Client: My target is a bacterial RiboL-PSP-HEPN domain-containing protein: MANQVKFRFYEEILSESQASVFNGNLRRAVLELAIACELATKQSFFGEASRAGLAFEYLEDKGRVNVKVLDLITGVAVQVIGQSFKDFDKNAYIDIDHLFRCRNKVAHRGEPKFKDDTGKEYEISEEILQRWWDSAEKLFRWLDSF

My starting design is an antibody Fv: VH: QVQLQESGPGLVAPSQSLSITCTVSGFSLTSHVVNWVRQPPGKGLEWLGMINPFGATGYNSALKSRLSISKDNSKSQVFLKMNSLHTDDTARYYCARIDSVALDYWGQGTTLTVSS VL: DIVLTQSPASLSASVGETVTITCRASGNIFSQLAWYQQKQGKSPQLLVYSASKLGDGVPSRFSGSGSGTQYSLKINSLQPEDFGSYYCQHLSILTSTFGGGTKLEIK

In silico complex, binder last:
């Protein structure tokens, strides 16, 4: 009951992102997909009291005051559940990282672009969003596995 | 009023190519995604592919090597092309529009028979 | 690729009965599921989108539910016009698939 309600909320945002792609609004689609990933991740680590305590303890030890999705699915996840998402699926992790880089470019400059680790810049497309969508689904399934 | 109408050859020999046209009215191809779906006689719906407002396409993975979807925005027309036809391609072919996240308007369909 | 399995493949029921049709996905589809009704000789018509939201003009006796890999369409108090075939569909950004369909016949 409670878990079903929580998953449905981020699924509503995910549906909004899909509709934004179909309407050709890729900037909005990126923002919405990133929000869906953030909601699902934070709910998994902070919506259950035993995990929430461990996650906060780790973040305090690292001196971090902002809760970032990439920190939750790597260092915090190792502390809380013994496995990082990066170790689970490196390619999906890279896609999530690129999604959040693009979200930041959209938010700060209005530009639907991102750079990879070599500094090469890419412009968002429906094909890239489909890949990020597939990787977000892997993230959600991984979050459901513990 | 939103409307989609398919037109095609009706009868085609095996190994030949199919070309079906979807003519739309009441909306712009620059604002909505259009899908192609087929239904063999007495069988279920099978998704074939889609084309978005910017011309990006997606295809059913089992049929991808034989399918091509294109459009002409100024004529309000979407085109489905399928190569290397065989009798299993006999079906009613529909075009349909996405609104939000579902197919809200469908054409009446056009029947294709593949027979020697 | 996501595979959708509908059950039952066919169903007989009487006017006034309540029926439930199910659609199971081979992987989590996050409520990205639509239901369509197709009457004999007609084009499909949208009933439900996003798993549980009714399309415009769809009677309230239809309802969709489910999450994850399990989804259902419920039809309360069947009317004569409800007999026909029902299909679930998963629609992603550049891909889609339909369930195999459920034929609803008068008993």
């Amino acid at each position: 009951m409670a878990n079903q309600v929580k998953f449905r909320f981020y699924e509503e945002i995910l549906s909004e992102s899909q509709a934004s792609v179909f309407n050709g609004n890729l900037r909005r689609a990126v923002l919405e997909l990133a929000i869906a990933c953030e909601l699902a991740t934070k709910q998994s680590f902070f919506g259950e009291a035993s995990r929430a305590g461990l996650a906060f303890e780790y973040l305090e030890d690292k001196g971090r005051v902002n809760v970032k999705v990439l920190d939750l699915i790597t260092g915090v996840a190792v502390q809380v559940i013994g496995q990082s998402f990066k170790d689970f699926d490196k390619n999906a992790y890279i896609d999530i990282d690129h999604l959040f880089r693009c979200r930041n470019k959209v938010a700060h400059r209005g530009e639907p672009k991102f750079k990879d680790d070599t500094g090469k810049e890419y412009e968002i497309s429906e094909e890239i969003l489909q890949r990020w969508w597939d990787s977000a689904e892997k993230l959600f399934r991984w979050l459901d596995s513990f | 009023q939103v409307q989609l109408q398919e037109s095609g050859p009706g009868l085609v020999a095996p190994s030949q190519s199919l070309s079906i046209t979807c003519t739309v009215s009441g909306f712009s191809l620059t604002s909505h995604v259009v899908n192609w779906v087929r239904q063999p006689p007495g069988k279920g719906l099978e998704w074939l592919g889609m084309i978005n407002p910017f011309g990006a396409t997606g295809y059913n993975s089992a049929l991808k090597s034989r399918l091509s979807i294109s459009k002409d925005n100024s004529k309000s027309q979407v085109f489905l092309k399928m190569n290397s036809l065989h009798t299993d391609d006999t079906a009613r072919y529909y075009c349909a529009r996405i609104d939000s996240v579902a197919l809200d308007y469908w054409g009446q369909g056009t029947t294709l028979t593949v027979s020697s | 690729d996501i595979v959708l399995t509908q059950s039952p493949a066919s169903l007989s029921a009487s006017v006034g009965e309540t029926v439930t049709i199910t659609c199971r996905a081979s992987g989590n589809i996050f409520s990205q599921l639509a239901w369509y009704q197709q009457k004999q000789g007609k084009s499909p018509q949208l009933l439900v989108y996003s798993a549980s939201k009714l399309g415009d003009g769809v009677p309230s006796r239809f309802s969709g539910s489910g999450s994850g890999t399990q989804y259902s369409l419920k039809i309360n108090s069947l009317q004569p016009e409800d007999f026909g075939s029902y299909y679930c569909q998963h629609l992603s950004i550049l891909t889609s698939t339909f369930g195999g369909g459920t034929k609803l016949e008068i008993k």

How does it sit?

Consultant: It lies across a mostly helical face. Numbering each chain sequentially, heavy chain (HC) Val33 and Ile98 and light chain (LC) Leu91 gather around target Phe22. LC Phe30 rests against target Glu11, Leu14, Glu137 and Phe140. LC residues 92 to 94 hydrogen-bond to target Gln130, and HC Asn52 to target Glu126. These structures and all the binding effects I describe are computed, not measured.

Client: What does LC Ser50His do?

Consultant: The calculation strongly disfavors it. Serine only grazes target Ser15, and with histidine the antibody cannot be placed reliably. The ring may lack room, but that is an inference.

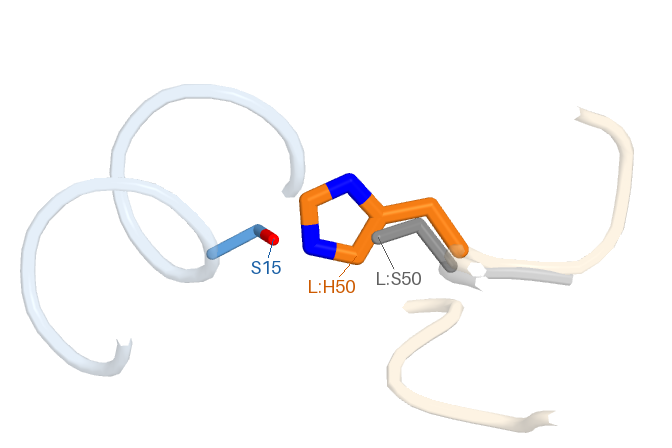
LC Ser50His overlaid on the parent's pose, with the old side chain gray, the new one orange and target Ser15 blue. The close-ups each come from a single predicted structure, whose polar contacts are dashed; the text goes by what most predictions agree on, which may be fewer bonds.

Client: And HC Asp99Glu with HC Ser100Thr?

Consultant: This candidate is strongly favored and becomes the parent, the design that further edits build on. Neither acid at HC 99 holds a steady target contact, and threonine, like serine, just brushes target Ala19 and Phe22. Elsewhere, LC Phe30 gains packing on target Arg141. The slightly larger side chains might settle their loop, but the contacts do not explain so large a gain, and neither edit can be credited alone.

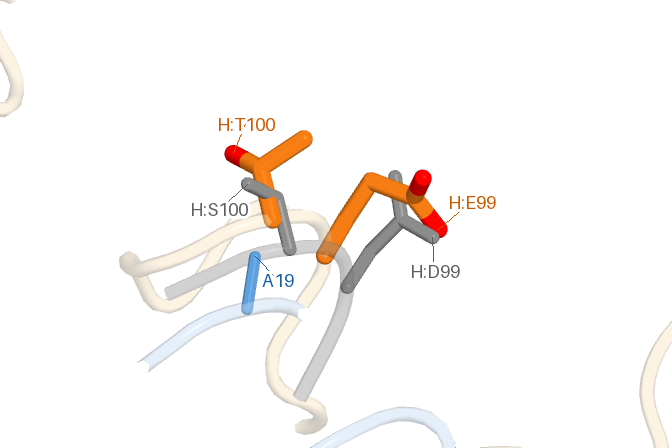
HC Asp99Glu and Ser100Thr, with target Ala19.

Client: How about LC Leu91Thr?

Consultant: It is disfavored. Both residues touch target Phe22 and make a backbone hydrogen bond to target Gln18. Smaller, more polar threonine probably covers the aromatic ring less well.

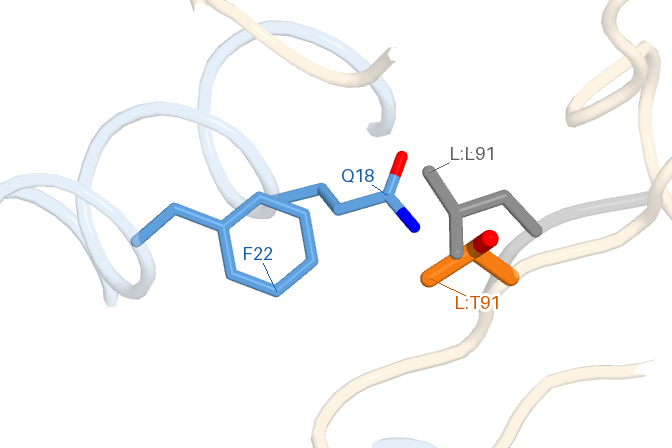
LC Leu91Thr, with target Gln18 and Phe22.

Client: LC Phe30Tyr together with LC Gln32Val?

Consultant: The pair is strongly disfavored. In the parent, LC Phe30 nestles among target Tyr10, Glu11, Leu14, Glu137, Phe140 and Arg141, while LC Gln32 lightly touches target Trp133 and nearby residues. The candidate has no trustworthy pose. Burying a hydroxyl or losing a polar amide could each be costly, but I cannot separate them.

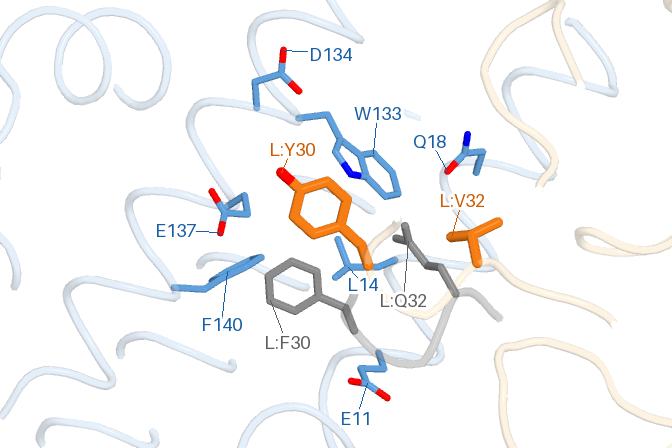
LC Phe30Tyr and Gln32Val, with target residues including Leu14, Trp133, Glu137 and Phe140.

Client: What happens with HC Phe54Leu?

Consultant: The calculation favors it, making it the new parent. Phenylalanine lies against target Gly24 and Glu126; leucine meets target Leu26 and Glu126. The backbones of HC Leu54 and Ala56 now hydrogen-bond to that glutamate, while HC Asn52 trades its bond there for packing, and HC Pro53 reaches target Gly24. A smaller hydrophobic side chain may let the loop fit more comfortably.

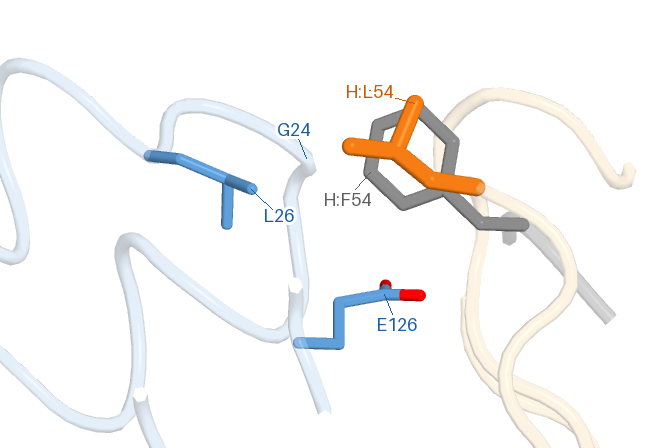
HC Phe54Leu, with target Gly24, Leu26 and Glu126.

Client: Suppose we combine HC Ile98Tyr and HC Thr100Ser.

Consultant: That is strongly disfavored, and no dependable pose emerges. In the parent, HC Ile98 presses on target Phe22, where tyrosine may be too bulky. The other edit undoes part of the earlier favored pair, beside target Ala19 and Phe22, so either could contribute.

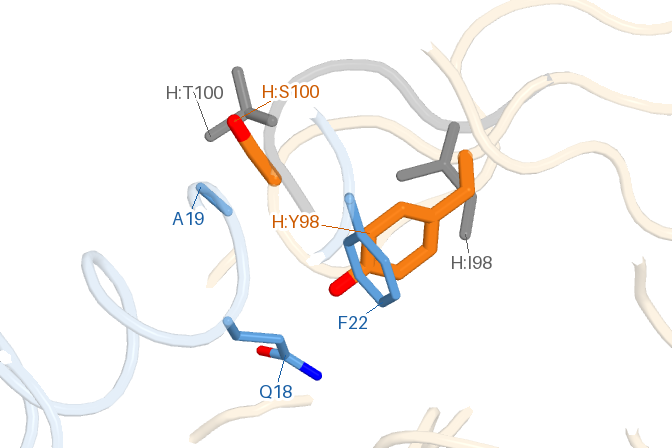
HC Ile98Tyr and Thr100Ser overlaid on the parent's pose, with target Gln18, Ala19 and Phe22.

Client: What about LC Phe30Leu with LC Ser31Tyr?

Consultant: The calculation strongly disfavors this candidate. Leucine keeps target Leu14, Glu137 and Phe140 but loses the ring's reach to target Tyr10, Glu11 and Arg141. Tyrosine preserves serine's hydrogen bond to target Glu11 and adds packing. Reduced coverage at LC 30 is a plausible cause, though the edits come together and HC contacts around target Glu126 also shift.

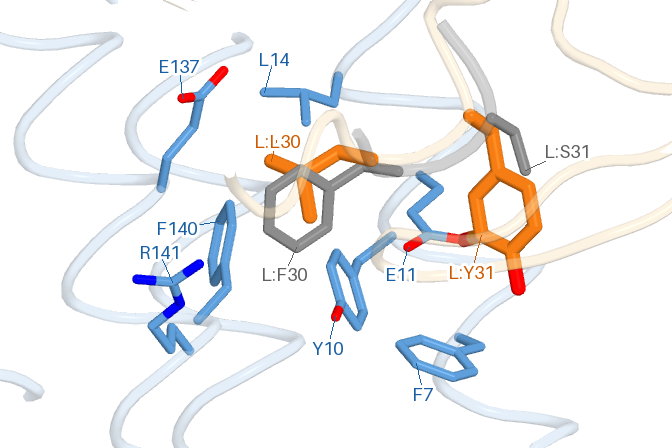
LC Phe30Leu and Ser31Tyr, with target residues including Tyr10, Glu11, Leu14, Phe140 and Arg141.

Client: And HC Pro53Val?

Consultant: The calculation is indifferent, so the parent stays. Proline sits against target Phe22, Asn23 and Gly24, whereas valine only skims them. That close packing appears dispensable.

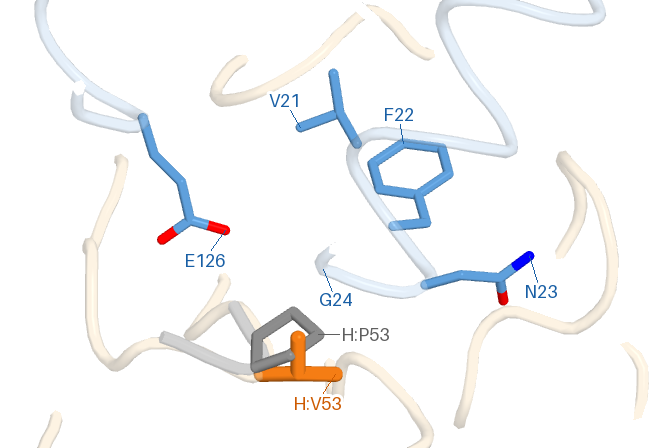
HC Pro53Val, with target Val21, Phe22, Asn23, Gly24 and Glu126.

Client: HC Ile98Asn plus LC Leu94His?

Consultant: Together they are disfavored. Asparagine still meets target Phe22, but offers a polar amide to a hydrophobic ring. Histidine gains a hydrogen bond to target Asp134 while losing leucine's packing on target Glu127 and its backbone bond to target Gln130. Either change could be responsible.

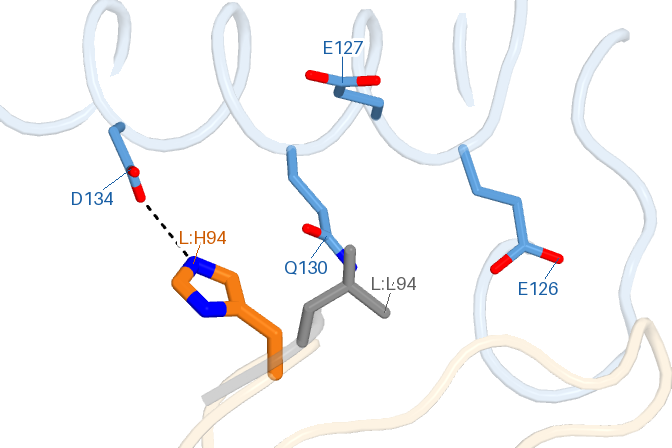
LC Leu94His, with target Glu126, Glu127, Gln130 and Asp134.

Client: How does HC Ser31Asp fare?

Consultant: It comes out about level and is not kept. Both residues make only glancing contact with target Phe22 and Asn23. LC Gln32 swaps packing on target Trp133 for a hydrogen bond to target Glu137, with no net predicted benefit.

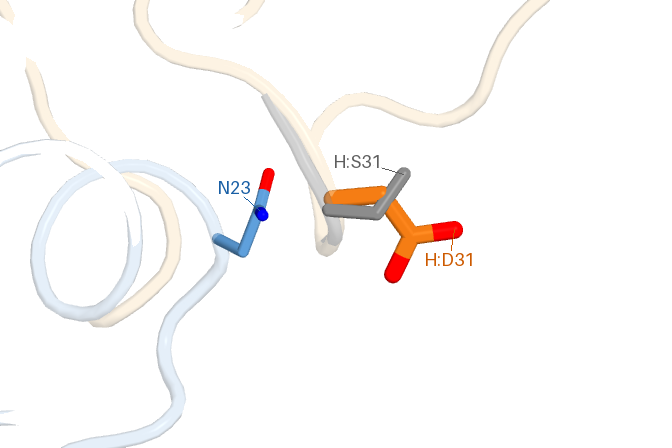
HC Ser31Asp, with target Asn23.

Client: And LC Asn28Val?

Consultant: This edit is disfavored. The backbone hydrogen bond to target Arg141 survives, so the local contacts do not explain it. Farther away, HC Pro53 loses its packing on target Gly24, and HC bonds to target Glu126 rearrange. Valine may simply suit this charged edge less well.

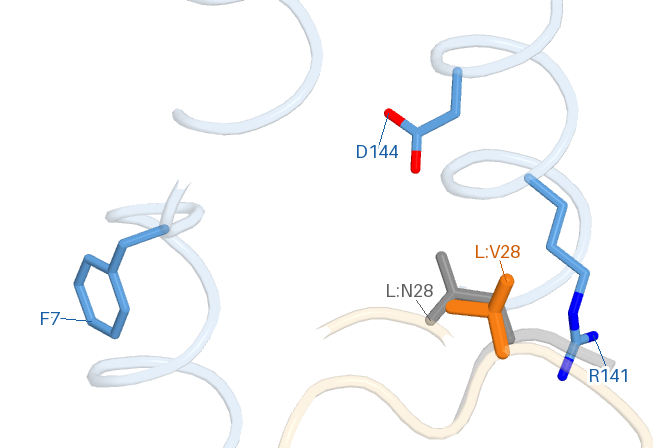
LC Asn28Val, with target Phe7, Arg141 and Asp144.

Client: What does HC Gly55Asp give?

Consultant: A disfavored candidate. Glycine lightly touches target Glu126, aspartate makes no steady contact, and HC Leu54 and Ala56 lose their backbone bonds to that glutamate. Charge repulsion or the loss of glycine's backbone freedom could account for it.

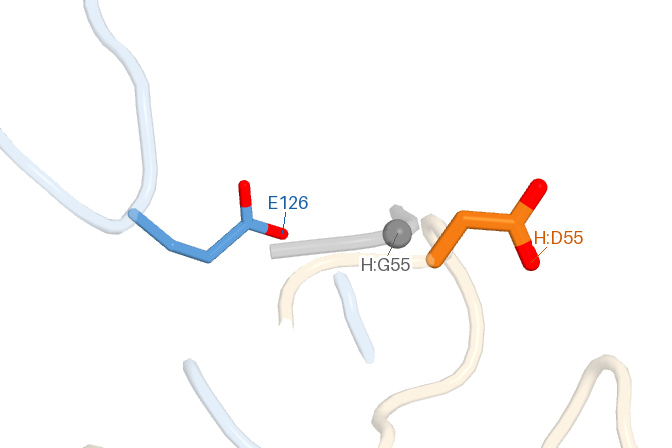
HC Gly55Asp, with target Glu126.

Client: What if HC Ser31Asp comes with HC Asn52Thr?

Consultant: The combination is favored, and both edits pass into the parent. Aspartate still only skims target Phe22 and Asn23, but threonine hydrogen-bonds to target Glu126, where asparagine merely packs. LC Leu94 also reaches that glutamate, and LC Ser92 gains a backbone bond to target Gln18. HC Leu54 and Ala56 lose their backbone bonds to target Glu126, so those seem inessential. Since HC Ser31Asp alone is neutral, threonine probably supplies the gain, though the two could cooperate.

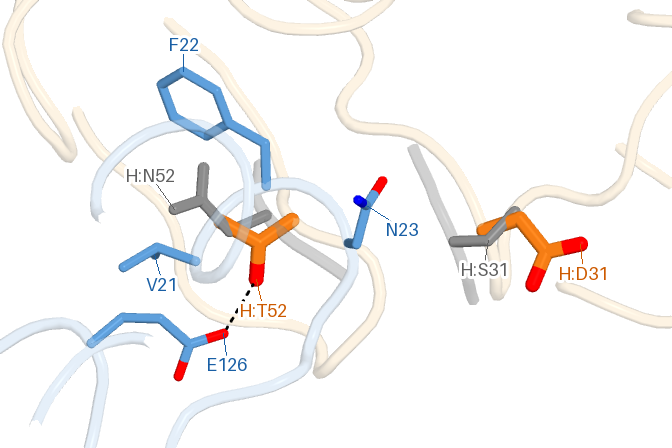
HC Ser31Asp and Asn52Thr, with target Val21, Phe22, Asn23 and Glu126.

Client: How about LC Ser52Asn?

Consultant: It is neither favored nor disfavored, and serine stays. Neither residue steadily touches the target, which fits that result.

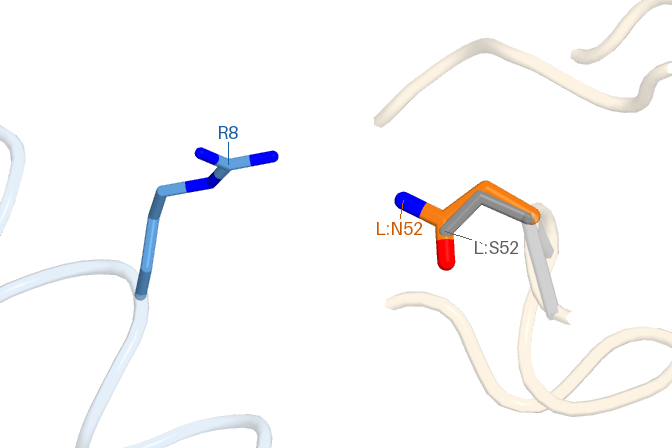
LC Ser52Asn, with target Arg8.

Client: HC Thr100Ala with LC Leu94Lys?

Consultant: The calculation disfavors them. Alanine brushes target Ala19 and Phe22 as threonine does. Lysine might seem suited to target Glu126 and Glu127, yet it loses leucine's packing on both and rests on target Gln130 without the backbone bond. LC Ser92 also loses its bonds to target Gln18 and Gln130. That suggests a disturbed LC loop, without clearing the alanine.

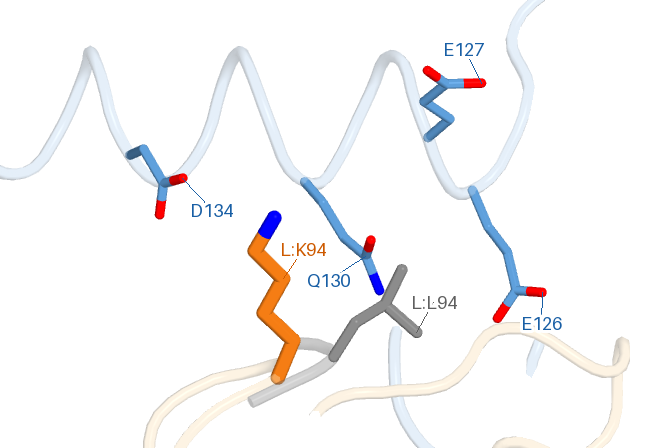
LC Leu94Lys, with target Glu126, Glu127, Gln130 and Asp134.

Client: And HC Leu54Phe with LC Leu94Asn?

Consultant: This pairing is disfavored. Phenylalanine keeps leucine's contacts with target Gly24, Leu26 and Glu126, though it reverses a favored edit. Asparagine gives up packing on target Glu126 and Glu127 and the backbone bond to target Gln130. Both edits may contribute.

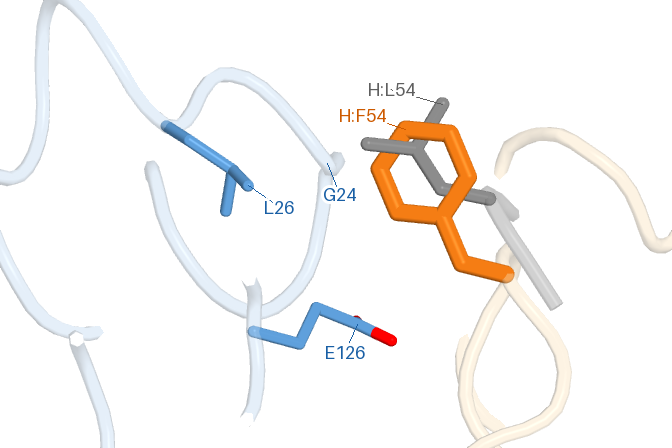
HC Leu54Phe, with target Gly24, Leu26 and Glu126.

Client: Which design is best overall?

Consultant: The one carrying HC Ser31Asp, Asn52Thr, Phe54Leu, Asp99Glu and Ser100Thr, with the LC unchanged. The calculation strongly favors it over the start, and its interface is confidently predicted.

Its sequence is: VH: QVQLQESGPGLVAPSQSLSITCTVSGFSLTDHVVNWVRQPPGKGLEWLGMITPLGATGYNSALKSRLSISKDNSKSQVFLKMNSLHTDDTARYYCARIETVALDYWGQGTTLTVSS VL: DIVLTQSPASLSASVGETVTITCRASGNIFSQLAWYQQKQGKSPQLLVYSASKLGDGVPSRFSGSGSGTQYSLKINSLQPEDFGSYYCQHLSILTSTFGGGTKLEIK

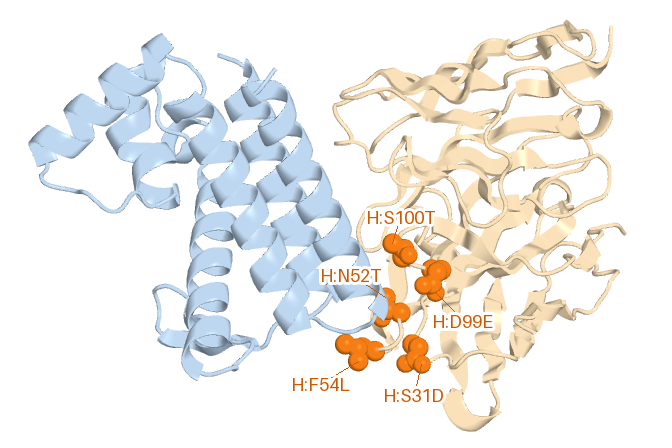
The whole final complex, with the target pale blue, the binder pale orange and side chains that differ from the start as orange spheres.

Client: So what does this target want from a binder?

Consultant: The predictions favor aliphatic side chains around target Phe22, supplied by HC Val33, Ile98 and Val101 and LC Leu91. They favor phenylalanine at LC 30, spanning the patch around target Leu14 and Phe140. Near target Glu126, they prefer a small hydrogen-bonding threonine at HC 52, leucine at HC 54 and glycine at HC 55. HC Glu99 and Thr100 are favored as a pair despite little direct contact.

LC residues 92 to 94 hold target Gln130. Every replacement tried for LC Leu94 loses its backbone bond there and belongs to a disfavored candidate, although always alongside another edit.

The predictions argue against polar replacements at HC 98 or LC 91, histidine at LC 50, valine at LC 28 and aspartate at HC 55. They are more tolerant at HC 31, HC 53 and LC 52, at least for the substitutions tried.